Nanobody replacements against a phage protein

Target, a phage protein: MIDNLLDGLKEGRIKAAEFGQGVDKAMKETLEGTNISAEQLQKWGQAVANGGKEGSAAMTEIAQALSEVDDETKRNELGVKLFGR

Starting nanobody, numbered sequentially along the chain like the target: QVQLQESGGGLVQPGGSLRLSCAASGLKSSKHTFGWFRQAPGKEREFVAMIILEDGSTDYADSVKGRFTISRDNGKNTVYLQMDSLKPEDTAVYYCAAAYPSDLVSIDEDRYFSWGQGTQVTVSS

All structures and outcomes here were computed, and none was measured in an experiment.

Mutant 1. R111K, in the nanobody's CDR3, was predicted to impair binding. Arg111 had packed against target Ala57 and formed a salt bridge with target Glu61. Lysine kept the charge but gave no reliable complex, suggesting that arginine's reach or its broad guanidinium group mattered.

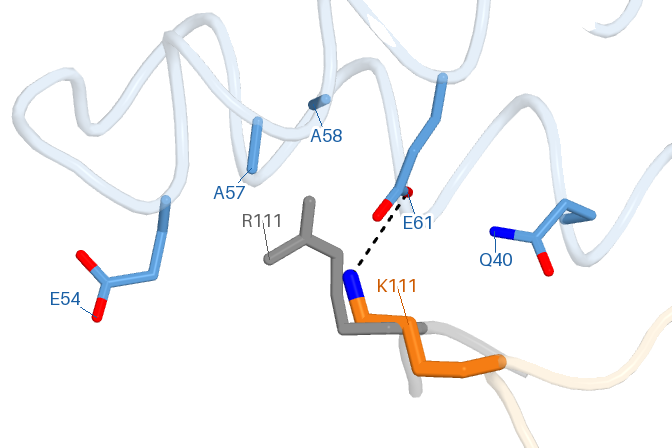
R111K near target Ala57 and Glu61, with the old side chain gray, the new one orange and target residues blue. Each close-up shows one of several predicted models, with close polar atoms joined by dashes; some don't hold up in repeat predictions, and the text doesn't count them.

Mutant 2. R111S also weakened predicted binding, and the docking was uncertain. Short, neutral serine could not reproduce the salt bridge to target Glu61. The starting design remained the current lead.

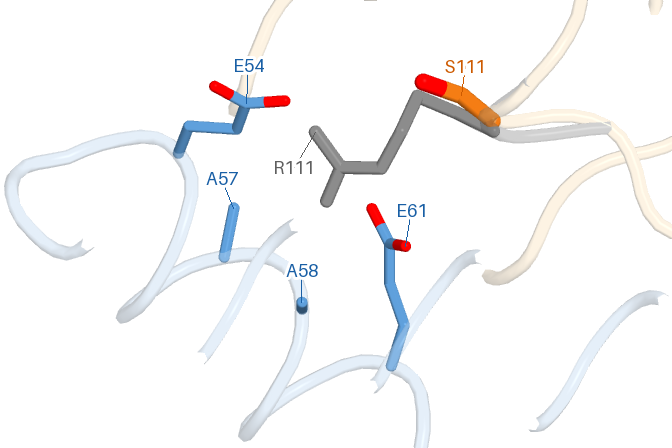
R111S overlaid on the earlier pose, near target Ala57 and Glu61.

Mutant 3. H32Y, in CDR1, was predicted to improve binding and became the current lead. Tyr32 kept histidine's hydrogen bond to target Glu68 and also packed against that residue, plausibly helped by its larger ring. Binder Tyr100 gained hydrogen bonds to target Asn35 and Glu68, while binder Pro101 lost its packing against target Gln64.

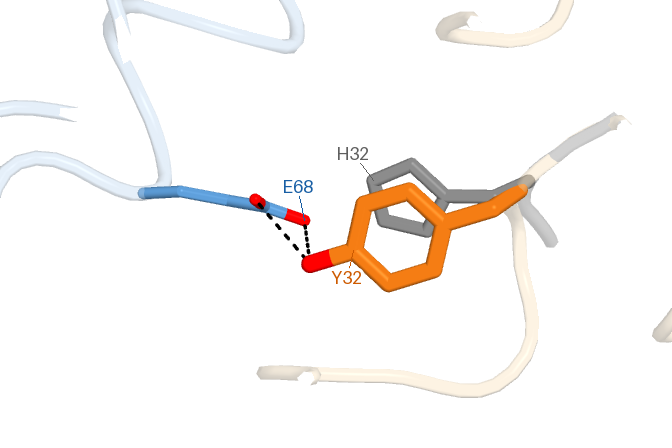
H32Y beside target Glu68.

Mutant 4. S30R in CDR1 and S102T in CDR3 together improved predicted binding, and both were carried forward. Position 30 had no stable target contact before or after. Thr102 still lay against target Ala57 and Glu61, but lacked serine's Thr60 contact and hydrogen bond to Glu61. Binder Tyr100 also lost its bond to target Asn35. The contacts did not explain the gain.

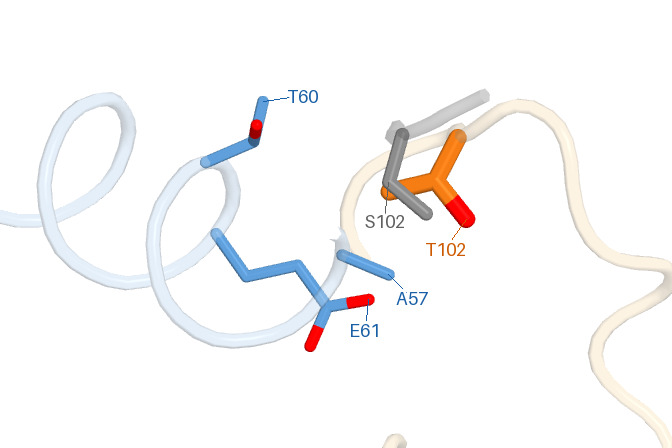
S102T near target Ala57, Thr60 and Glu61.

Mutant 5. P101L, T102N, L104M and F113T, all in CDR3, were predicted to impair binding severely. In the current lead, Pro101 grazed target Gln64, Thr102 lay against Ala57 and Glu61, Leu104 against Lys53 and Ala57, and Phe113 against Gln40 and Trp44. The mutant could not be placed reliably. Removing the ring beside Trp44 may have hurt, but no replacement was isolated.

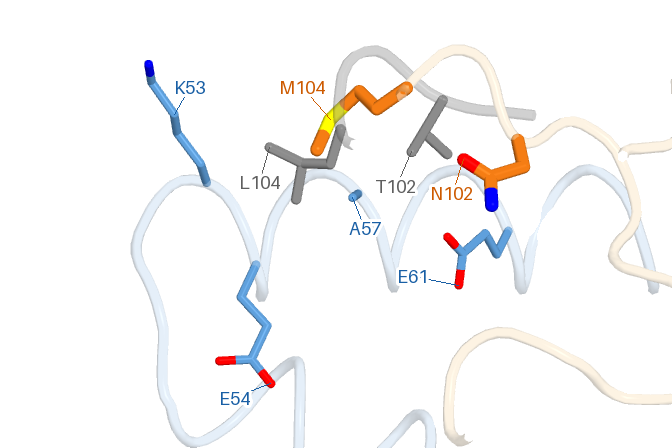
L104M and T102N overlaid on the earlier pose, near target Lys53, Glu54, Ala57 and Glu61.

Mutant 6. K28G, Y100T, P101L and F113I caused a large drop in predicted binding, with no dependable pose. Lys28, in CDR1, had packed against target Glu68 and formed a salt bridge with Asp70. Tyr100 had spanned target Trp44, Glu61, Gln64, Ala65 and Glu68. Losing that charge and the rings at 100 and 113 probably stripped away too much of the interface at once.

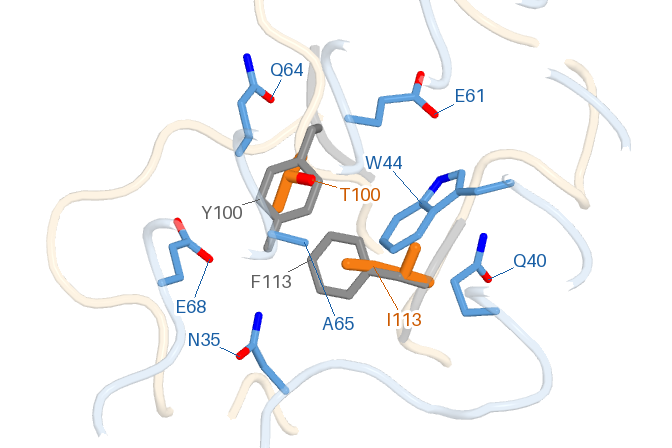
Y100T and F113I overlaid on the earlier pose, near target Gln40, Trp44, Gln64 and Glu68.

Mutant 7. R111N was predicted to impair binding strongly and left the arrangement of the complex unresolved. Asparagine can donate hydrogen bonds, but it lacks the length and charge with which arginine paired with target Glu61.

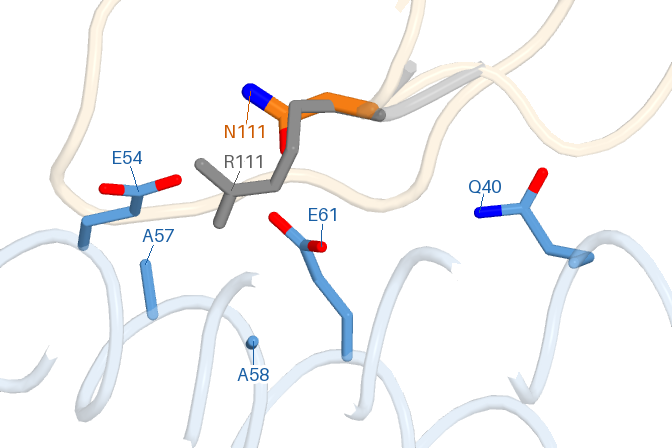
R111N overlaid on the earlier pose, near target Ala57 and Glu61.

Mutant 8. With L104F, predicted binding improved, and the mutant became the current lead. Leucine had packed against target Lys53 and Ala57, whereas phenylalanine only brushed Ala57. Framework Gln1 of the binder gained a hydrogen bond to the backbone of target Gly33. The local contacts did not account for the benefit.

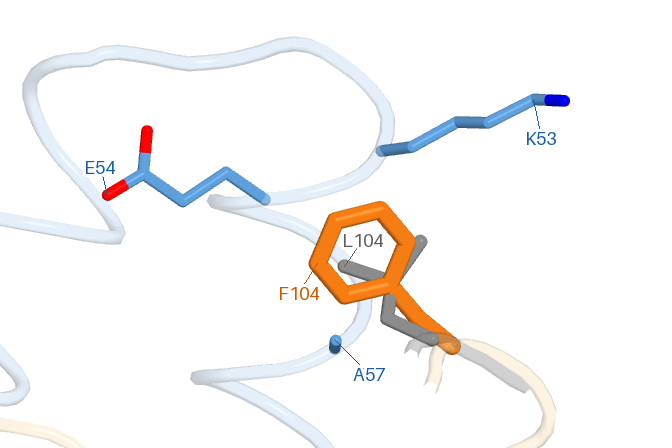
L104F near target Lys53, Glu54 and Ala57.

Mutant 9. Y32L with Y112N was predicted to impair binding greatly, yielding no trustworthy complex. Tyr32 had packed against and hydrogen-bonded to target Glu68, while Tyr112 in CDR3 only skimmed target Gln40. Leucine's side chain cannot make that bond, although losing Tyr112 may also have contributed.

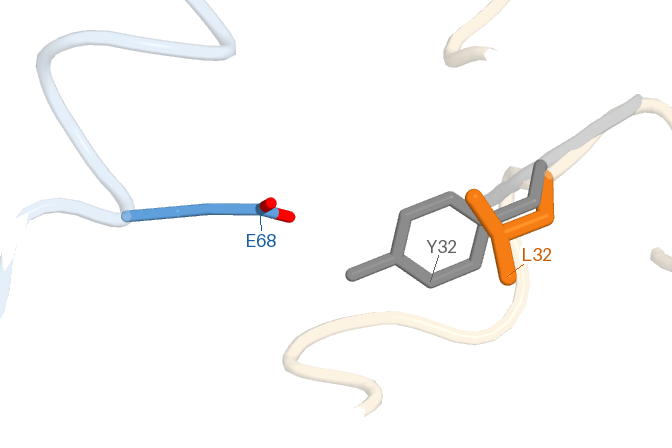
Y32L overlaid on the earlier pose, beside target Glu68.

Mutant 10. R111G sharply reduced predicted binding, and the pose was again uncertain. Glycine removed the side chain that reached target Glu61 and may also have loosened the loop.

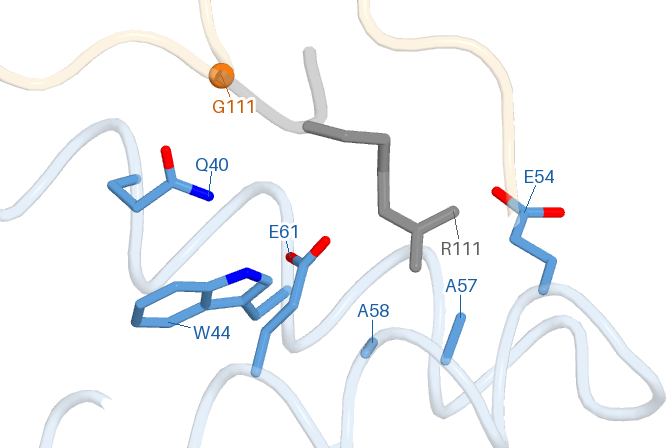
R111G near target Ala57, Ala58 and Glu61.

Mutant 11. Y100F, P101I, D108S and F113Y were together predicted to impair binding severely, with no reliable docking. Phe100 lacked the hydroxyl suited to bonding target Glu68, and Tyr113 added one where phenylalanine had packed against target Gln40 and Trp44. Pro101 had made only marginal contact, and Asp108 had sat near the like charge of target Glu54. The effects could not be separated.

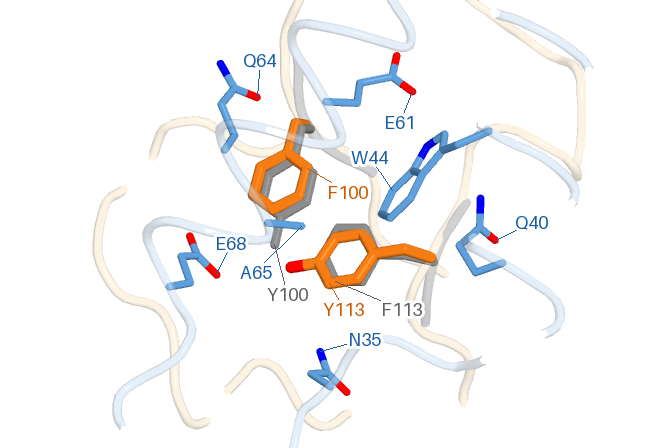
Y100F and F113Y near target Asn35, Gln40, Trp44 and Glu68.

Mutant 12. Y100Q alone brought a large loss of predicted binding and no credible pose. Glutamine can form hydrogen bonds, but probably could not replace the broad ring that lay across target Trp44, Glu61, Gln64, Ala65 and Glu68.

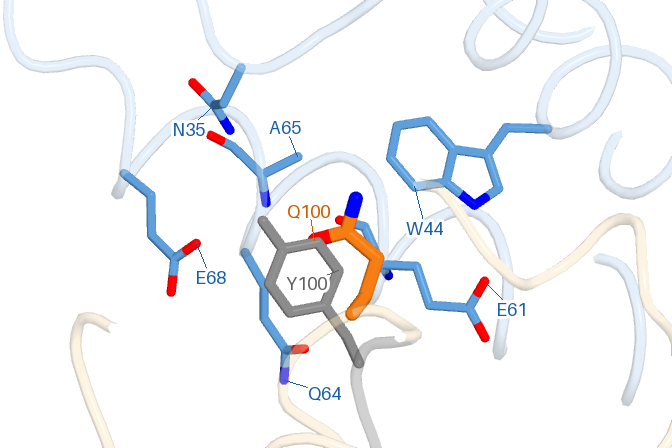
Y100Q overlaid on the earlier pose, near target Trp44, Gln64 and Glu68.

Mutant 13. F104P and Y112I were predicted to impair binding strongly, leaving the complex ill-defined. Phe104 had only lightly touched target Ala57, and Tyr112 target Gln40, so lost contacts explained little. Proline's backbone constraint or the loss of either ring may have reshaped CDR3.

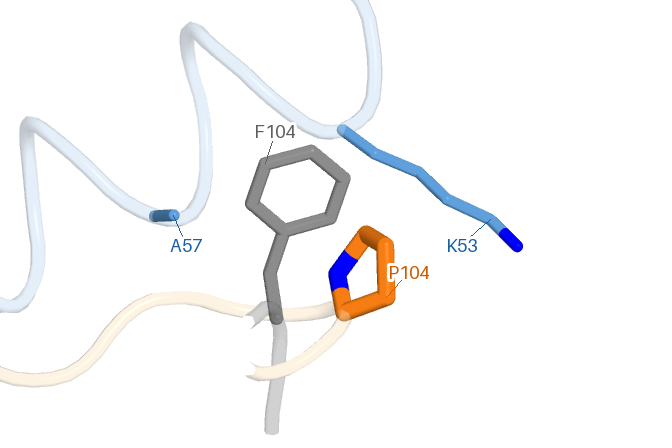
F104P overlaid on the earlier pose, near target Lys53 and Ala57.

Mutant 14. T33V in CDR1, with P101L, I107R and D108S in CDR3, was predicted to improve binding, and all four entered the current lead. None of the new side chains contacted the target consistently. Ser108 removed a negative charge near target Glu54, and Arg107 added a positive one, which may have suited this acidic surface. Binder Val2 gained packing and a backbone hydrogen bond with target Asn35, while binder Gln1 left Asn35 and traded its hydrogen bond to Gly33 for packing. No single replacement could be credited, but P101L and D108S were evidently tolerated in this combination.

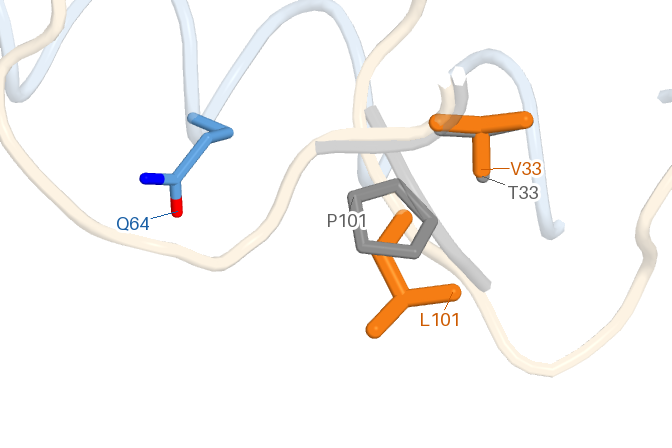
P101L and T33V, with target Gln64.

Mutant 15. For Y32Q, predicted binding fell steeply. Tyrosine had hydrogen-bonded to target Glu68, which glutamine hardly reached, and binder Gln1 shifted from target Gly33 to Asn35. Since histidine had also made the bond, a rigid ring seemed to position the donor better than a flexible chain.

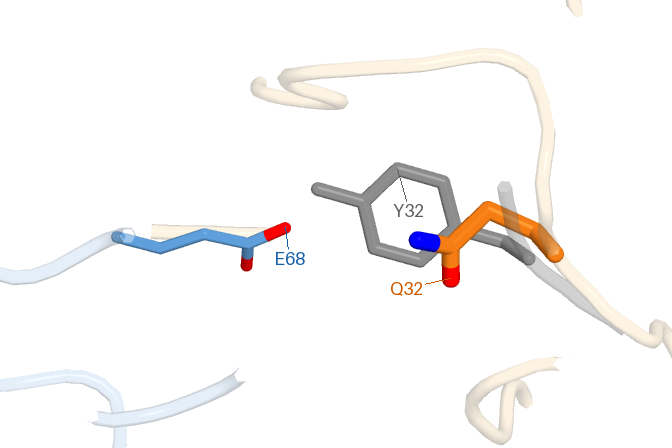
Y32Q beside target Glu68.

Mutant 16. Y100F with F104W was predicted to impair binding. Phe100 preserved tyrosine's packing but lost the hydrogen bonds to target Asn35 and Glu68. Trp104 lay against target Lys53, Glu54 and Ala57, as Phe104 by then did, and binder Gln1 gained contact with Asn35. The missing hydroxyl was the likelier cause, though it was not tested alone.

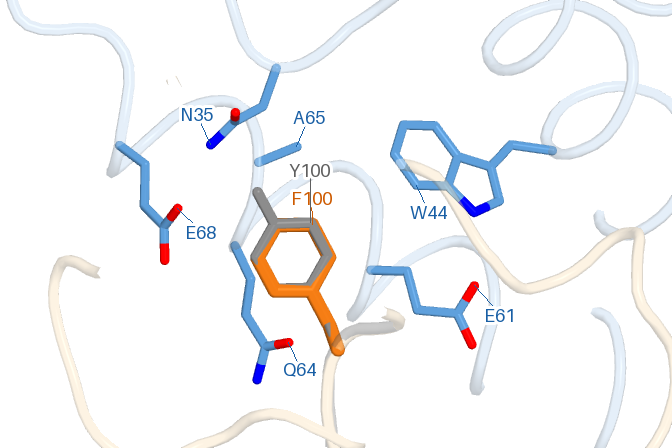
Y100F near target Asn35, Trp44 and Glu68.

Mutant 17. D110I, in CDR3, was predicted to impair binding severely and gave no reliable complex. Asp110 had made a backbone hydrogen bond with target Gln40, and packed against and formed a salt bridge with target Lys43. Isoleucine offered that lysine no countercharge, which probably explained the loss.

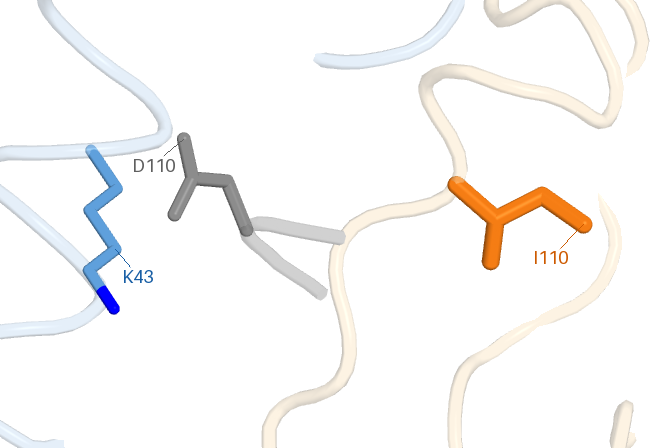
D110I overlaid on the earlier pose, beside target Lys43.

The best design was mutant 14, carrying S30R, H32Y, T33V, P101L, S102T, L104F, I107R and D108S. Its interface was modelled with confidence, and its predicted binding was far better than that of the starting design.

Final sequence: QVQLQESGGGLVQPGGSLRLSCAASGLKSRKYVFGWFRQAPGKEREFVAMIILEDGSTDYADSVKGRFTISRDNGKNTVYLQMDSLKPEDTAVYYCAAAYLTDFVSRSEDRYFSWGQGTQVTVSS

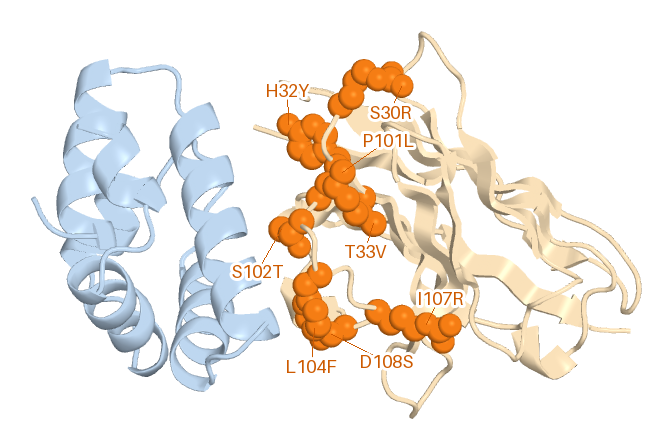
The final complex, with the target pale blue, the binder pale orange and side chains that differ from the start as orange spheres.

Against this target, the predictions favored tyrosine at binder position 100, its ring covering the helical patch around target Trp44, Gln64 and Ala65 while it hydrogen-bonded to Asn35 and Glu68. They also favored Tyr32 as another donor to Glu68, Arg111 opposite Glu61, and Asp110 opposite Lys43. Phenylalanine was preferred to leucine at 104, beside target Lys53, Glu54 and Ala57. The best design also held Lys28 against target Asp70, Thr102 against Ala57, Thr60 and Glu61, Phe113 against Asn35, Gln40 and Trp44, and its N-terminus against the Gly33 to Asn35 loop, though none of these was tested alone. The predictions argued against replacing Arg111, even with lysine, removing the rings at 32 or 100, or making position 110 hydrophobic. Positions 30, 33, 101, 107 and 108, which lacked stable contacts in the best design, left more room for change.